# Side-chain swaps in a minibinder against Nocardia NIPSNAP

The target is NIPSNAP from Nocardia.

Target sequence: MTTTVTVIDEIAVPRERVEEWSRRWRSDYLPGAGDRGMRVIRQCRGFTSADTVTLLIQWELPGIYEFYRMRAAAGADDGVSRFWQWTDSLAVARSRRVLEEVR

Starting minibinder sequence: DESEAEQRKVATKAIRSVFKKHGVGLSPKLEKAVLELTLKMQKGFMSAQRIDDPEEQREDLKKFSEFVAGEAVKAIKAQ

The predicted pose of the binder on its target:
Amino acid sequence: MTTTVTVIDEIAVPRERVEEWSRRWRSDYLPGAGDRGMRVIRQCRGFTSADTVTLLIQWELPGIYEFYRMRAAAGADDGVSRFWQWTDSLAVARSRRVLEEVR
Amino acid sequence: DESEAEQRKVATKAIRSVFKKHGVGLSPKLEKAVLELTLKMQKGFMSAQRIDDPEEQREDLKKFSEFVAGEAVKAIKAQ
């Protein structure tokens, strides 16, 4: 039995840039992420700050091998790097956490 | 650059260890190709996920290098 891997992206963006970021994420990042084996489990949006919106995206992969395979493919894809560089040009903060499910 | 040299040292050690473990020959040209691919993919991935702690960064690079070398070994054995 393989243990699923959870990846959690948190991206804090200015409120006026949320729709733009979400649109670009859906068009430019999400299809490739799916092709690399990342499945979206949950999307959440912060609601307590007037100026900054935190977006949370929870992904799942079937196991650690698939995570490293996804990581290799992402690392070799200049489009992935360009997407995150663009995100950094407008984001207040962001992080990614990689977690193994505990049974 | 000490950081870059340390990364090369960590990755090279991991690659050699995996090839030795599986009994697959590792020419200088093959070693360089696997190393350069590993470091390129590591650099690209760090755009998505940054690791600031040096010990965590070294362990992360070691594990990733082992993965890439393992895939190279599998590809060679499948020929």

All structures and outcomes here are computed rather than measured, with effects on binding inferred from predicted complexes and the scoring of their interfaces.

## Round 1: M41L

Binder M41, in helix 2, rests against target A72, G75 and A76. With leucine in its place, predicted binding is stronger, and this variant becomes the incumbent, the design to beat. L41 keeps both alanine contacts but no longer reaches G75. These small residues offer a shallow nonpolar surface, which leucine may cover with less flexibility to lose than methionine.

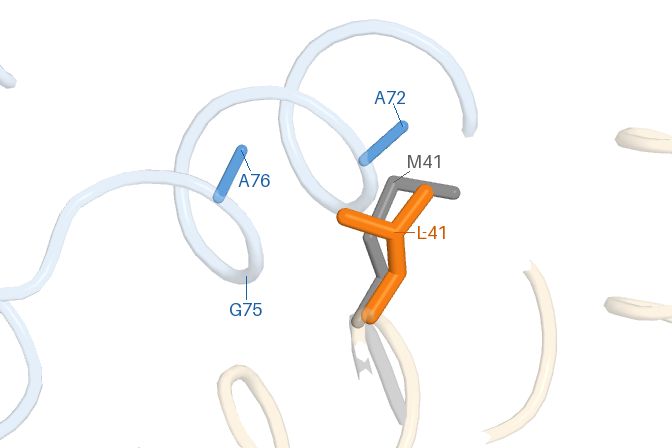
M41L beside target A72, G75 and A76, with the old side chain gray, the new one orange and target residues blue. In every panel, a dashed line is a polar contact in that particular model; the text follows the consensus of the predictions, so the two can differ.

## Round 2: L41H and F67W

Histidine replaces binder L41, which touches target A72 and A76, while tryptophan replaces binder F67, which lies against target Y65, Y68 and R69 from helix 3. The pair ranks far worse and is discarded. The binder cannot be placed reliably, leaving no contacts to interpret. Added polarity at 41, added bulk at 67, or both could be responsible.

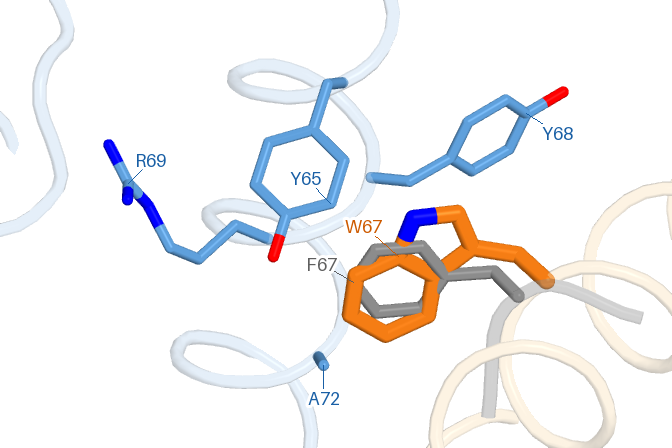
Binder F67W with target Y65, Y68, R69 and A72.

## Round 3: L41Y

Binder L41, over target A72 and A76, now becomes tyrosine. Predicted binding is weaker, so leucine stays. Y41 touches both alanines and also target G75, suggesting that covering more of this patch brings no benefit in itself.

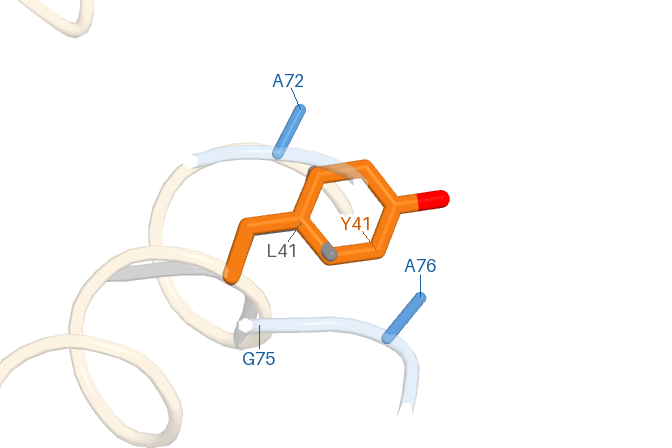
L41Y beside target A72, G75 and A76.

## Round 4: A48L and E71D

Binder A48, at the end of helix 2, touches target W84 and makes a backbone hydrogen bond to target R94. Binder E71, in helix 3, leans on target Y65 and hydrogen-bonds to it. Swapping them for leucine and aspartate, respectively, is predicted to impair binding severely, and the incumbent stands. No dependable binding arrangement emerges. Leucine might crowd its site and the shorter aspartate might miss Y65, but the effects cannot be separated.

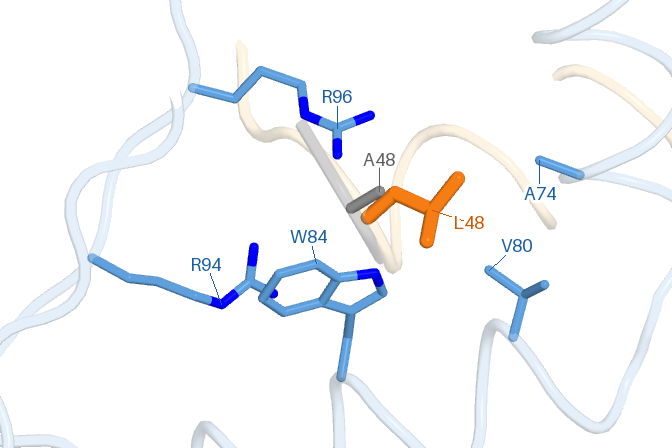
A48L among target A74, V80, W84, R94 and R96.

## Round 5: L41W

Tryptophan takes the place of binder L41 against target A72 and A76. The variant is inferior by the score and is set aside. W41 reaches both alanines and target G75, but binder S47 loses its hydrogen bond to target S81. The large ring may shift how helix 2 sits.

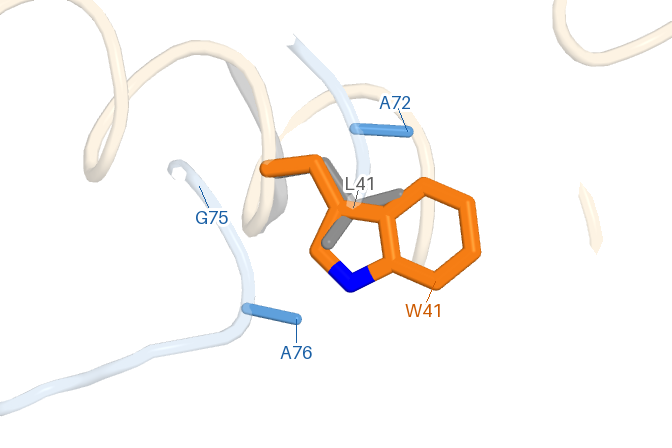
L41W beside target A72, G75 and A76.

## Round 6: S47E and A48L

In helix 2, binder S47 touches and hydrogen-bonds to target S81, A48 meets target W84, and both make backbone hydrogen bonds to target R94. With glutamate at 47 and leucine at 48, the modelled interface deteriorates sharply, and neither swap is kept.

The R94 bonds and W84 contact survive. E47 still hydrogen-bonds to S81 but no longer nestles against it, and binder G44 loses its backbone bond to that serine. The pair may fit this stretch less snugly, though neither swap can be singled out.

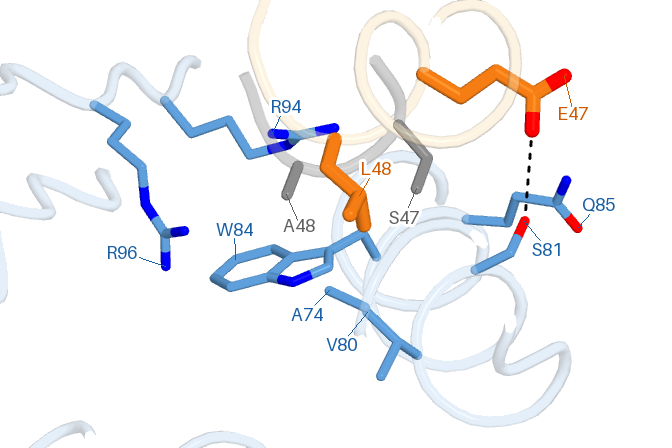
S47E and A48L with target residues including S81, W84, Q85 and R94.

## Round 7: F64Y

Binder F64, in helix 3, lies against target Y68, R71 and A72, and tyrosine adds only a hydroxyl to it. Predicted binding is much weaker, so phenylalanine remains. Y64 keeps Y68 and R71 but loses A72. A plausible reason is that the site has little room for a polar group at the ring's tip.

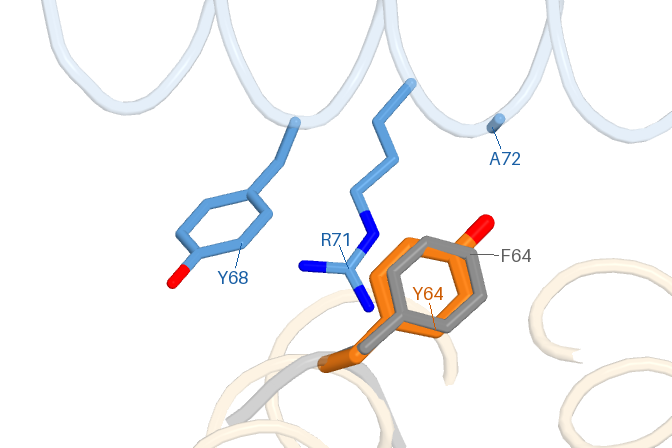
F64Y against target Y68, R71 and A72.

## Round 8: F45L and E71D

Binder F45, which contacts target R71 from helix 2, becomes leucine, and binder E71, the hydrogen-bond partner of target Y65, becomes aspartate. The result ranks far worse, leaving the incumbent unchanged. The complex is too uncertain for contacts to be read. Sharing E71D with round 4 casts suspicion on the shorter acid, but neither round isolates it.

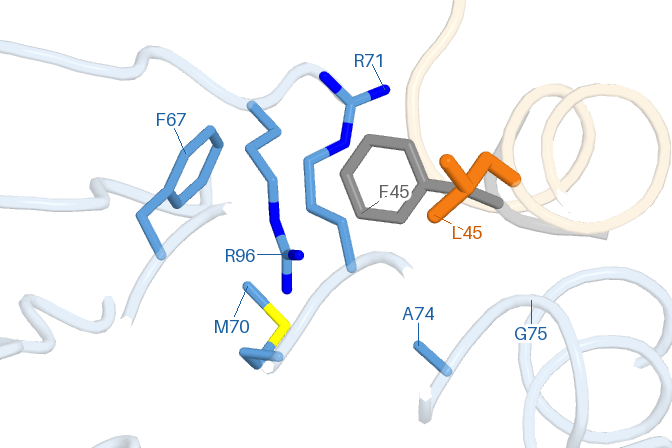
F45L with target F67, M70, R71, A74, G75 and R96.

## Round 9: F45A and S47I

Alanine replaces binder F45 beside target R71, and isoleucine replaces binder S47, which bonds to target S81 and, through the backbone, R94. The modelled interface improves, and both swaps enter the incumbent.

A45 still touches R71. I47 retains the R94 bond and rests against S81, although the hydrogen bonds to that serine from binder positions 44 and 47 disappear. Binder K63 gains contact with target Y68. Nonpolar packing at 47 may repay the lost bonds, or less bulk at 45 may let the helices settle; the credit belongs to the pair.

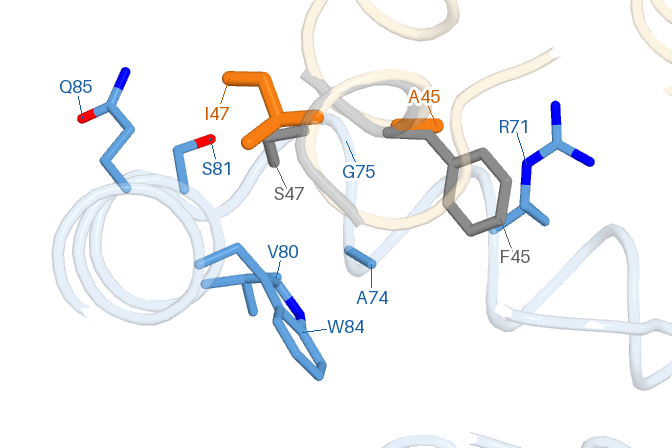
F45A and S47I with target residues including R71, S81, W84 and Q85.

## Round 10: E71V

Binder E71, which lies against target Y65 and hydrogen-bonds to it, changes to valine. This swap is predicted to impair binding and is dropped. V71 only grazes Y65, and binder K74 also loses its hydrogen bond to that tyrosine. Glutamate probably supplies both reach and a hydrogen-bond acceptor, and may help position the lysine.

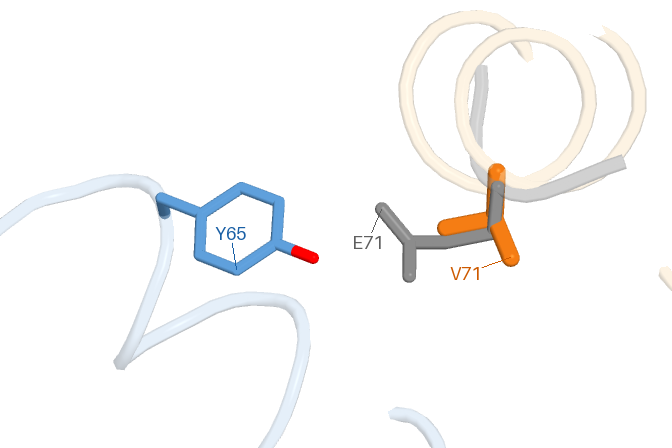
E71V beside target Y65.

## Round 11: Q42Y

Binder Q42, in helix 2, hydrogen-bonds to target R71. The tyrosine variant is superior by the score and becomes the incumbent.

Y42 itself makes only glancing contact with R71. Elsewhere, binder Q49 now meets target R71, binder D60 hydrogen-bonds to target Y68, and binder F67 reaches target A72. Binder R50 no longer sits near the like charge of target R94, while binder E71 loses its packing against target Y65 but keeps the hydrogen bond. The gain therefore seems to come from adjustments across the interface.

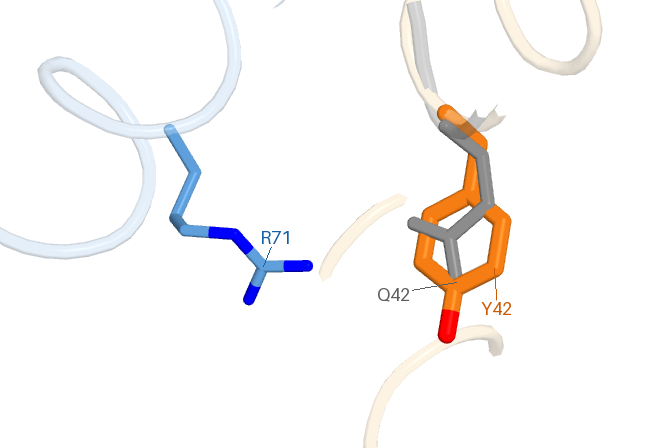
Q42Y beside target R71.

## Round 12: E71Y

Tyrosine replaces binder E71, which hydrogen-bonds to target Y65. The design ranks worse, and glutamate is retained. Y71 finds no lasting partner, and the bond from binder K74 to Y65 is lost again. Binder R50 gains a salt bridge to target D88 but also approaches the positive charge of target R94. As with valine, losing the bonds to Y65 is the likely cost.

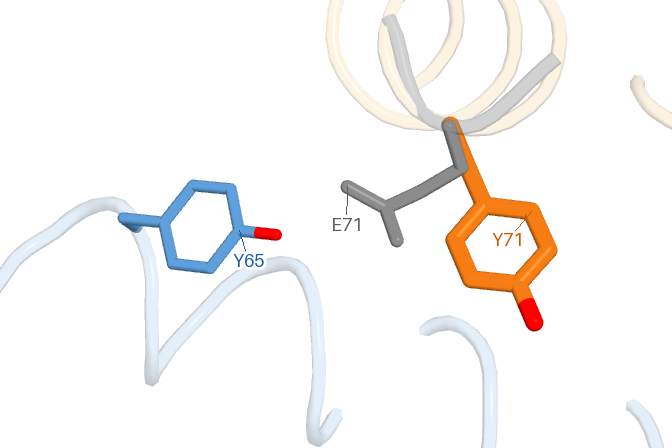
E71Y beside target Y65.

## Round 13: L41Y

L41Y is repeated on the current incumbent, where binder L41 touches only target A76. Predicted binding is essentially unchanged, and leucine stays. Y41 likewise touches just A76. The contrast with round 3 suggests that this swap's cost depends on the surrounding interface.

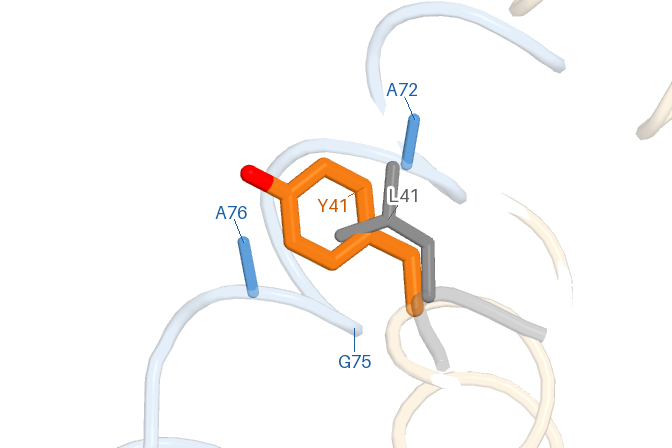
L41Y with target A72, G75 and A76.

## Round 14: A48L

Binder A48, touching target W84 and backbone-bonded to target R94, becomes leucine with no accompanying swap. The modelled interface deteriorates greatly, so alanine is kept.

L48 preserves both interactions and adds target Y29 and R96, but binder A45 loses target R71. Binder R50 again pairs with target D88 while nearing R94. The larger side chain may wedge the binder out of its preferred seat, which could also account for rounds 4 and 6.

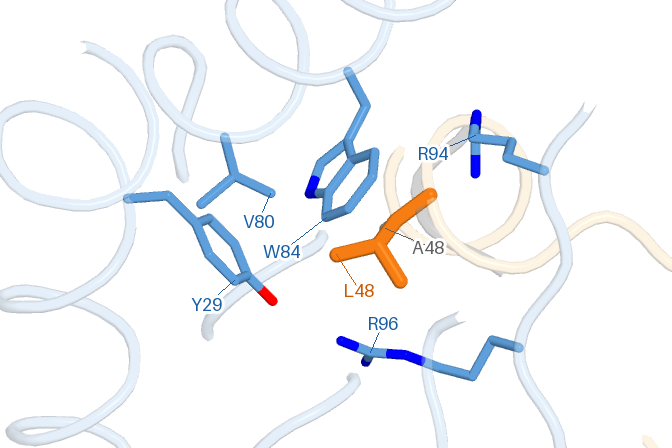
A48L among target Y29, V80, W84, R94 and R96.

## Round 15: F67I

Binder F67, now spanning target Y65, Y68, R69 and A72, is swapped for isoleucine. Predicted binding weakens, and the incumbent holds. I67 loses A72 while keeping the others, so a short, branched side chain appears to cover this surface less well than the phenyl ring.

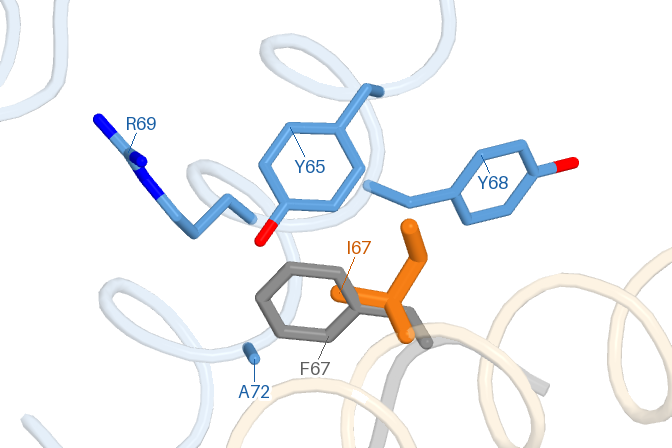
Binder F67I against target Y65, Y68, R69 and A72.

## Round 16: K13A

Binder K13, in helix 1, has no persistent contact with the target. Changing it to alanine leaves the ranking about the same, and the swap is not adopted. A13 also lacks a steady partner, consistent with a position outside the interface.

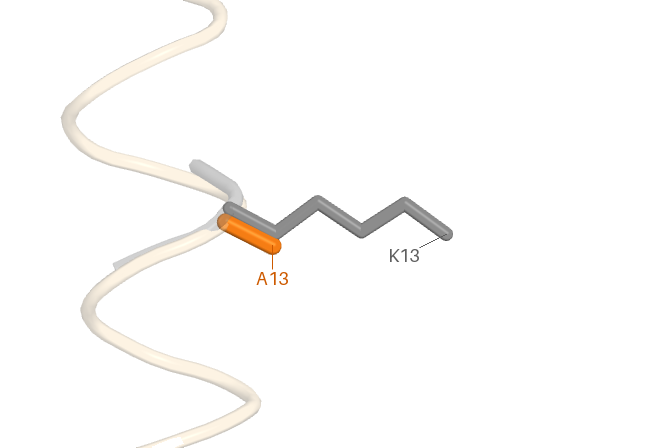
K13A, with no target residue close enough to be drawn.

## The design with M41L, Q42Y, F45A and S47I

The best design overall is the incumbent from round 11. It ranks far better than the start, and its interface is predicted with confidence.

Final sequence: DESEAEQRKVATKAIRSVFKKHGVGLSPKLEKAVLELTLKLYKGAMIAQRIDDPEEQREDLKKFSEFVAGEAVKAIKAQ

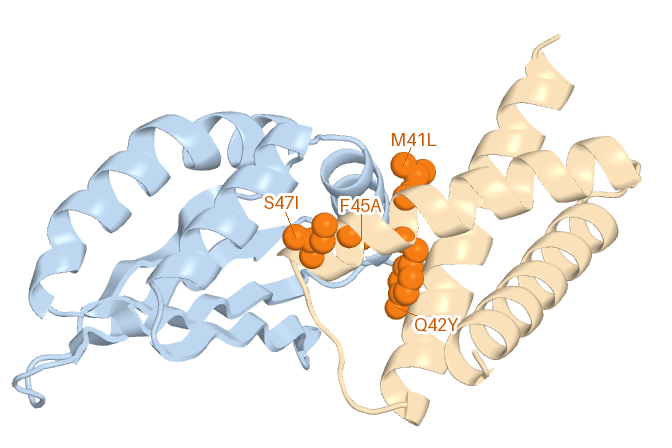
The final complex, with the target pale blue, the binder pale orange and side chains that differ from the start as orange spheres.

## What this target wants from a binder

On binder helix 3, the predictions favor phenylalanines at 64 and 67 against the target helix bearing Y65, Y68, R69, R71 and A72. Polar partners flank them: binder E71 and K74 hydrogen-bond to target Y65, while binder D60 bonds to target Y68 and forms a salt bridge with target R71. The roles of D60 and K74 rest on modelled contacts alone.

On helix 2, they favor leucine at 41 beside target A76, tyrosine at 42, and alanine at 45 together with isoleucine at 47, which lies against target S81 and Q85. Binder positions 47 and 48 make backbone bonds to target R94, and 48 is best kept small beside target W84.

The predictions argue most clearly against leucine at binder position 48 and a ring hydroxyl at 64. They also disfavor isoleucine at 67 and valine or tyrosine at 71, while large aromatics at 41 are neutral at best.